A binder to the DUF982 domain-containing protein of the Rhizobium/Agrobacterium group faces a mixed surface. It must cover aromatic and aliphatic side chains spread over helices and loops while accommodating the charged groups among them.

The target sequence is: MTEEDFCRRFITQIELLCSDGRKPFGLVPRWYAMVVASRYWRECGQDGMSPEECAIEDSAYWEDDRRP

The starting binder, a nanobody (VHH), is: EVQLVESGGGLVQAGGSLRLSCAASGFSVGNAYMGWYRQAPGKQRVVVATIWMYDKTDYANSVKGRFTISRDNAKNTVYLQMNSLKPEDTAVYYCARLDYSGGRYGLSWGQGTQVTVSS

Here is the predicted structure of the unmutated complex.
């Protein structure tokens, strides 16, 4: 899968995960997804994970807000 | 090593202004997502203002028109100009960076700076 194809699907899935009002770390969903997608293509996509699987796993950490 | 150091907080009367600074080291602020978050006592930390590549900015509705985020790449510093302050703005303000560590994205935080707005 090309990086372009992976990133497009990843971004789409992030936006779908946020359709009910969830936000990754309180951030604009599309902007967040565009920043992180290339890293996940390099780190996850090469291991046979789909863009959608990578996005779902990422979303598990969005509310991991630890006080300093 | 990555460090974020906030400064510029203090006590100010309602209607006043403060400028917060976030001095960064270990990375370039021009290549990163950076943001200001705040946490009032007993409440969850919430986003206040963010700055992205190509000078895209986003603000919480409660601060639009009053707060401005900016950066100075030569000083590797991010700023939050806060005008027309209200008692509701009282909180610890944190500078944050989106960071990849341990196989996932998360936020790296500074120690915070207290802003107290009296009525």
């Amino acid at each position: 899968m090309t990086e372009e194809d992976f990133c497009r699907r990843f971004i789409t899935q992030i936006e779908l995960l946020c359709s009910d009002g969830r936000k990754p770390f309180g951030l604009v969903p599309r902007w967040y997804a565009m920043v992180v997608a290339s890293r996940y293509w390099r780190e996850c996509g090469q291991d046979g994970m789909s863009p959608e699987e990578c996005a779902i796993e990422d979303s598990a950490y969005w509310e991991d807000d630890r006080r300093p | 090593e990555v460090q974020l150091v906030e400064s510029g907080g203090g006590l100010v009367q309602a209607g006043g202004s403060l400028r917060l600074s976030c001095a960064a080291s270990g990375f370039s602020v021009g290549n990163a997502y950076m943001g200001w978050y705040r946490q009032a006592p007993g409440k969850q930390r919430v986003v206040v203002a963010t700055i992205w590549m190509y000078d895209k900015t986003d603000y919480a509705n409660s601060v639009k028109g009053r707060f401005t985020i900016s950066r100075d790449n030569a000083k590797n510093t991010v700023y939050l100009q806060m005008n027309s302050l209200k008692p509701e703005d009282t909180a610890v303000y944190y500078c944050a960076r989106l960071d990849y560590s341990g196989g996932r994205y998360g936020l790296s935080w500074g120690q915070g700076t207290q802003v107290t707005v009296s009525s």

All structures and effects on binding described here come from computation rather than experiment. Residues are numbered sequentially along each chain, not by an antibody scheme. Each design is built on and compared with the incumbent, the best design so far.

What happens when D58Y in CDR2 is combined with Y105L in CDR3? The binder's D58 touches target V28, and its Y105 lies against target V36, R39 and Y40. Predicted binding is greatly reduced. The binder cannot be placed reliably, and this pair alone does not show which substitution is responsible.

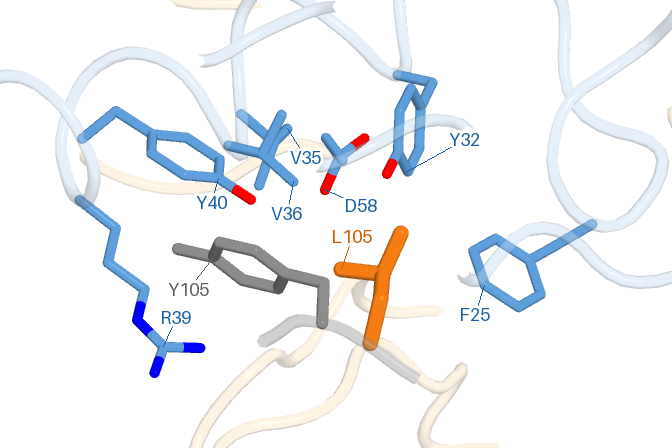
Y105L is shown near target V36, R39 and Y40, with the old side chain gray, the new one orange and target residues blue. Throughout, dashed lines are the polar contacts of just the one model drawn; the text counts only contacts that most of the models share.

What does Y105L do alone, replacing the ring that meets target V36, R39 and Y40? Predicted binding is again far weaker, with no dependable model of the complex. Leucine here is enough to cause a large loss, so the effect of D58Y remains unknown.

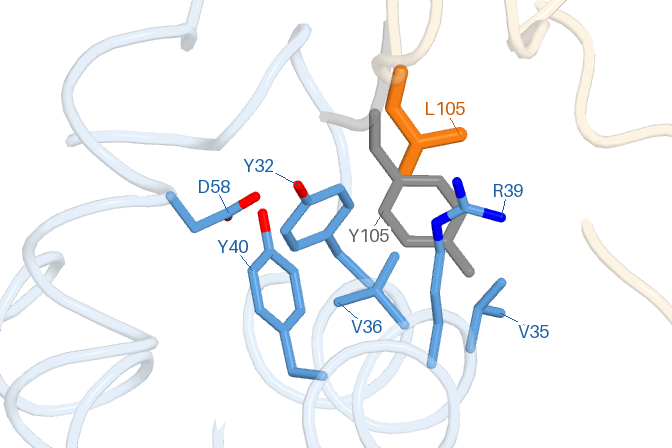
Y105L is shown with target Y32, V36, R39 and Y40.

How does T57E fare at a CDR2 position that only grazes target W31? Predicted binding is essentially unchanged, and the starting design remains the incumbent. Glutamate is just as peripheral, probably leaving its charge little to act on.

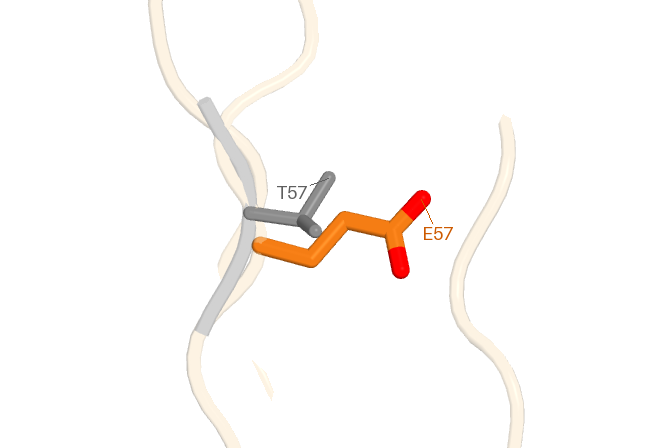
T57E is shown with no target residue near enough to draw.

What follows from Y105T, which shortens the side chain facing target V36, R39 and Y40? Predicted binding is improved, and this design becomes the incumbent. T105 contacts target Y32 and V36. Binder Y33 gains contacts with target W31 and Y32 and a hydrogen bond to the V28 backbone, while binder W52 and L98 lose some packing. Since leucine fares so differently, the gain may reflect this rearrangement more than reduced size alone.

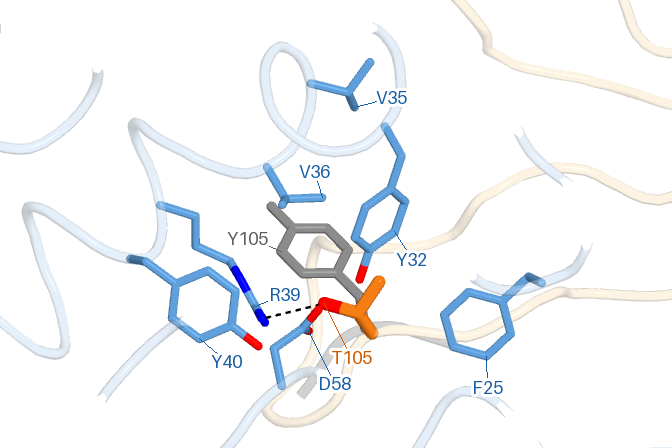
Y105T is shown among target Y32, V36, R39 and Y40.

What is the effect of removing a hydroxyl with Y33F in CDR1? The tyrosine touches target L27, W31, Y32 and V35 and hydrogen-bonds to the V28 backbone. The substitution is computed to be strongly unfavorable. F33 keeps only the L27 contact, and binder D58 loses a salt bridge to target K23. The hydroxyl probably anchors the large ring.

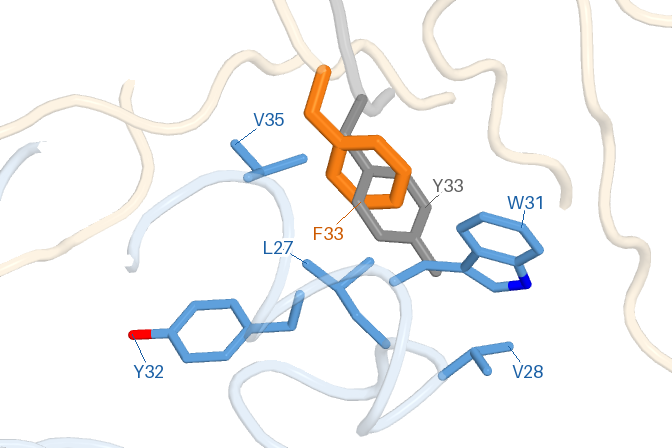
Y33F is shown beside target L27, V28, W31, Y32 and V35.

What if Y33W replaces that same hydrogen-bonded tyrosine, together with G103E at a CDR3 glycine that has no lasting target contact? Predicted binding is much weaker. W33 touches only target V35, and the K23 salt bridge is again lost, although the backbone of binder E103 hydrogen-bonds to target R39. The indole may fit poorly, but neither substitution is tested alone.

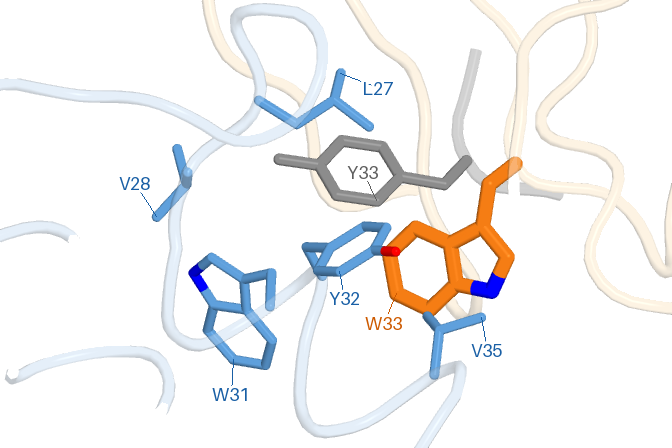
Y33W is shown against target L27, V28, W31, Y32 and V35.

How does the interface respond to shrinking two aromatics with Y33T and W52V? Binder Y33 spans target L27, V28, W31, Y32 and V35, while W52 in CDR2 covers target W31, M34 and V35. The pair is predicted to boost binding, and both are carried forward. T33 touches target L27 and V52 touches target W31. Binder M53, L98 and W109 gain contacts with target V35, F25 and R67, respectively. Smaller side chains may let the surrounding surfaces settle together, though the credit cannot be divided.

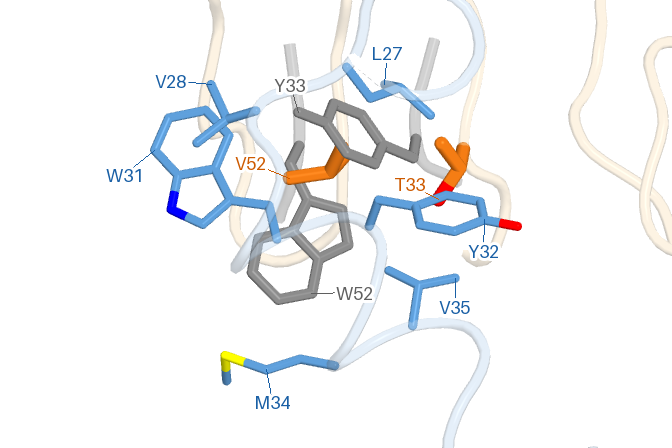
Y33T and W52V are shown with target L27, W31, M34 and V35.

Does moving a branch point with L107I matter where CDR3 meets target F25? Predicted binding is reduced. Isoleucine still touches F25, and binder L98 adds a contact with target L27, so the contacts do not explain the loss.

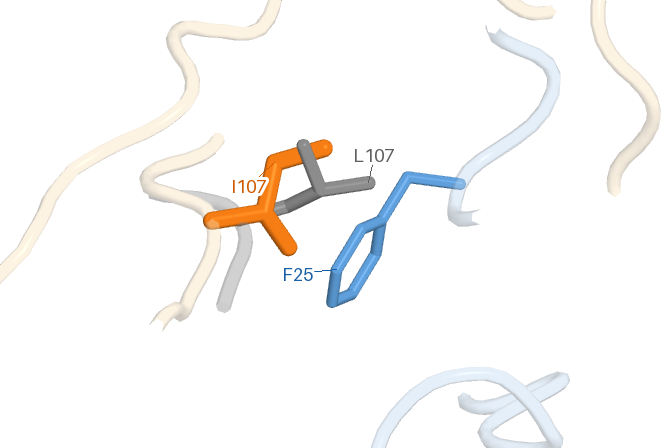
L107I is shown next to target F25.

What does Y100F do to a CDR3 tyrosine resting against target R39, Y40 and E43? Predicted binding stays about level, so the incumbent stands. F100 retains the R39 and Y40 contacts, suggesting that the hydroxyl and the E43 contact contribute little.

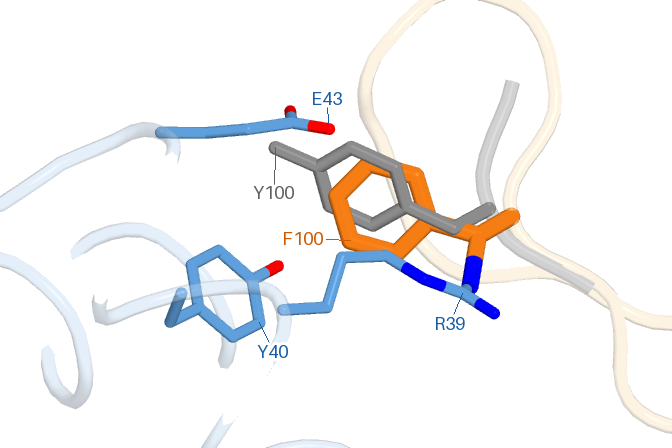
Y100F is shown with target R39, Y40 and E43.

How does the longer, nonpolar side chain of T57M compare with a threonine that just brushes target W31? There is no appreciable change in predicted binding, and threonine stays. Methionine also scarcely reaches W31, consistent with a position at the edge of the interface.

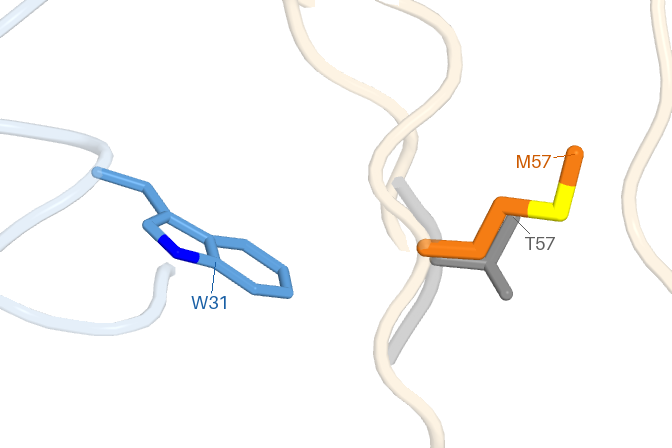
T57M is shown near target W31.

What happens when T105Y restores the starting residue? In the incumbent, T105 touches target F25 and Y40 and hydrogen-bonds to the target's Y32 and D58. Predicted binding is stronger, making this design the incumbent. Y105 lies against target V36, R39 and Y40 and now hydrogen-bonds to R39, while binder R45 gains contact with target P68. The preference at position 105 has reversed, plausibly because Y33T and W52V change how the binder sits.

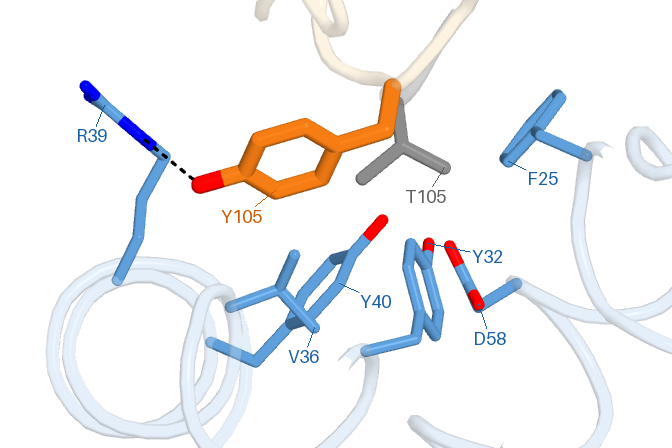
T105Y is shown among target F25, Y32, V36, R39, Y40 and D58.

What comes of D58M, which removes a binder carboxylate that pairs with target K23 and sits against V28? It is predicted to diminish binding sharply. M58 touches target W31 instead, and binder T33 and V47 lose their contacts with target L27 and G26. The salt bridge, which methionine cannot form, probably helps align the binder on this loop.

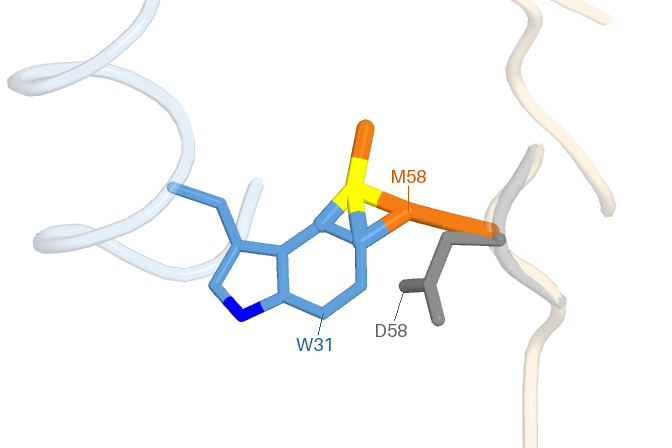
D58M is shown by target W31, with the old binder superimposed on the new pose.

How do T50S in CDR2 and R104P in CDR3 fare together? T50 touches target L27, and R104 touches target Y61. Predicted binding is greatly reduced. Serine hardly reaches L27, while proline keeps the Y61 contact. The missing methyl group, proline's constraint on the backbone, or both could be responsible.

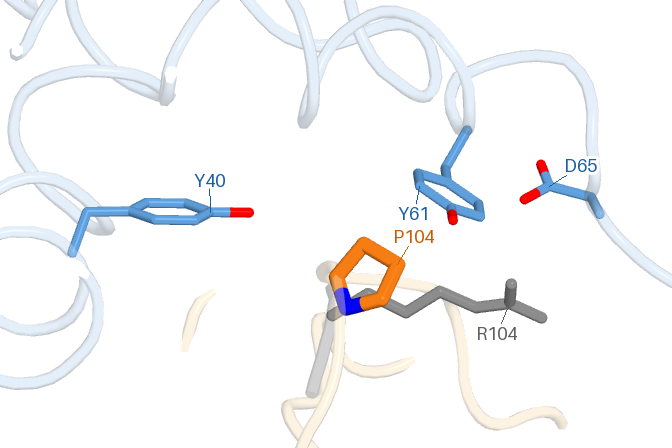
R104P is shown with target Y40, Y61 and D65.

What does L98F do in place of a CDR3 leucine that contacts target F25 and Y32? It is computed to be unfavorable. Phenylalanine keeps both partners and adds target L27, V35 and V36, but binder Y105 loses target Y40. The larger ring may disturb neighboring packing, so more contacts need not mean a better fit.

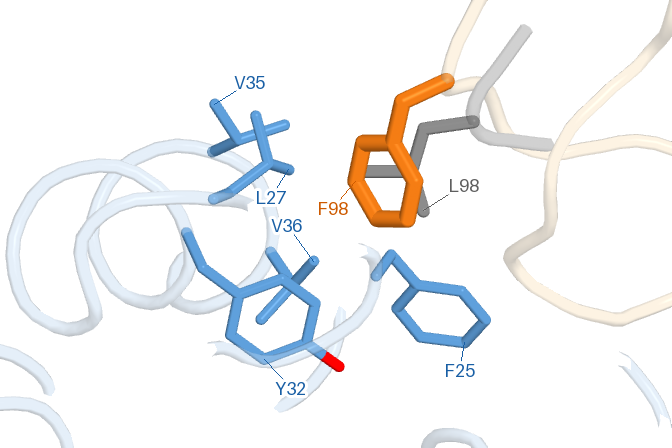
L98F is shown amid target F25, L27, Y32, V35 and V36.

What results from pairing T57M with R104Y, where threonine skims target W31 and arginine meets target Y61? Predicted binding is about the same, and neither is kept. M57 remains marginal, while Y104 touches target Y61 and R66. Since T57M alone is also neutral, the positive charge at position 104 appears dispensable.

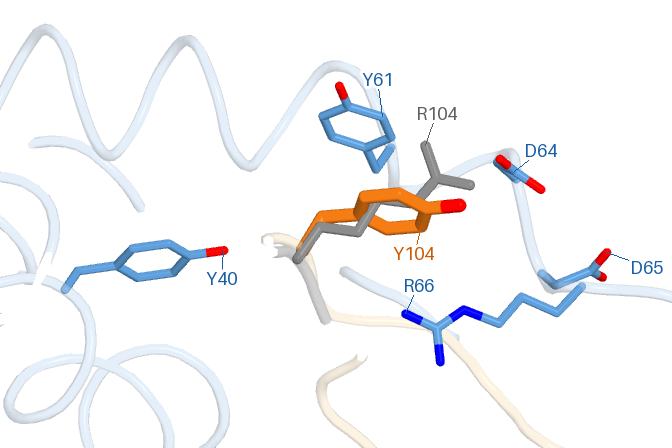
R104Y is shown near target Y61, D64, D65 and R66.

How does CDR3 respond to Y100Q with G106Y? In the incumbent, Y100 contacts target R39 and G106 only grazes target F25. Predicted binding is effectively unchanged, and the incumbent is retained. Q100 keeps the R39 contact, Y106 reaches target R66, and the backbone of binder G103 hydrogen-bonds to R39. Both positions may be tolerant, or their effects may cancel.

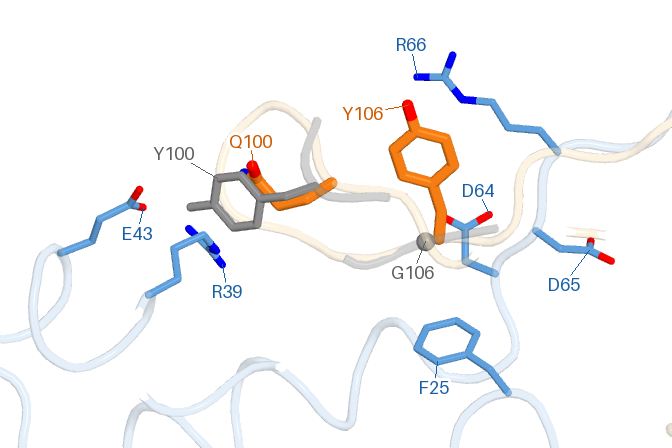
Y100Q and G106Y are shown with target F25, R39, E43 and R66.

What about G106I with L107F, where the glycine brushes target F25 and the leucine rests against it? Predicted binding is far weaker. I106 finds no stable partner, F107 still touches F25, and binder R45 loses target P68. Added bulk or reduced loop flexibility may shift the binder, but the two substitutions are not separated.

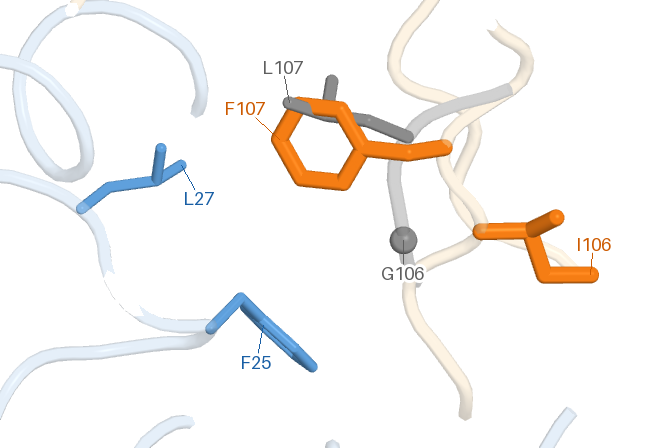
L107F and G106I are shown near target F25 and L27, with the old binder superimposed on the new pose.

The best design overall carries Y33T and W52V, with position 105 back to tyrosine. Its predicted binding is far stronger than that of the start, and its interface is modelled with confidence.

Its sequence is: EVQLVESGGGLVQAGGSLRLSCAASGFSVGNATMGWYRQAPGKQRVVVATIVMYDKTDYANSVKGRFTISRDNAKNTVYLQMNSLKPEDTAVYYCARLDYSGGRYGLSWGQGTQVTVSS

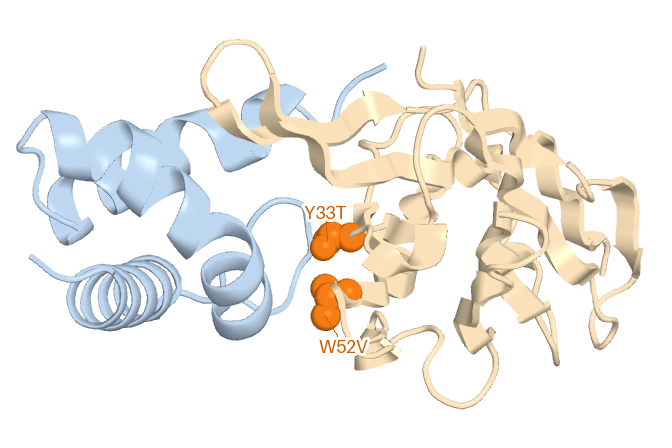
The whole final complex is shown with the target pale blue, the binder pale orange and the Y33T and W52V side chains as orange spheres.

The predictions favor compact side chains at binder positions 33 and 52, taken together, against target L27 and W31. They favor aspartate at binder 58 to pair with target K23, and leucines at binder 98 and 107 around target F25. With the compact pair in place, tyrosine is preferred to threonine at binder 105, where it meets target V36, R39 and Y40. Supporting contacts include a hydrogen bond from binder Y37 to the target F25 backbone, and binder T50 against target L27. Binder positions 57, 100 and 104 accept some variation without predicted gain.

The substitutions to avoid, in the backgrounds tested, are Y33F, D58M, L98F, Y105L and L107I, along with the pairs Y33W with G103E, T50S with R104P, and G106I with L107F. In these models, the target rewards side chains sized to its nonpolar surface and a preserved salt bridge more than added bulk.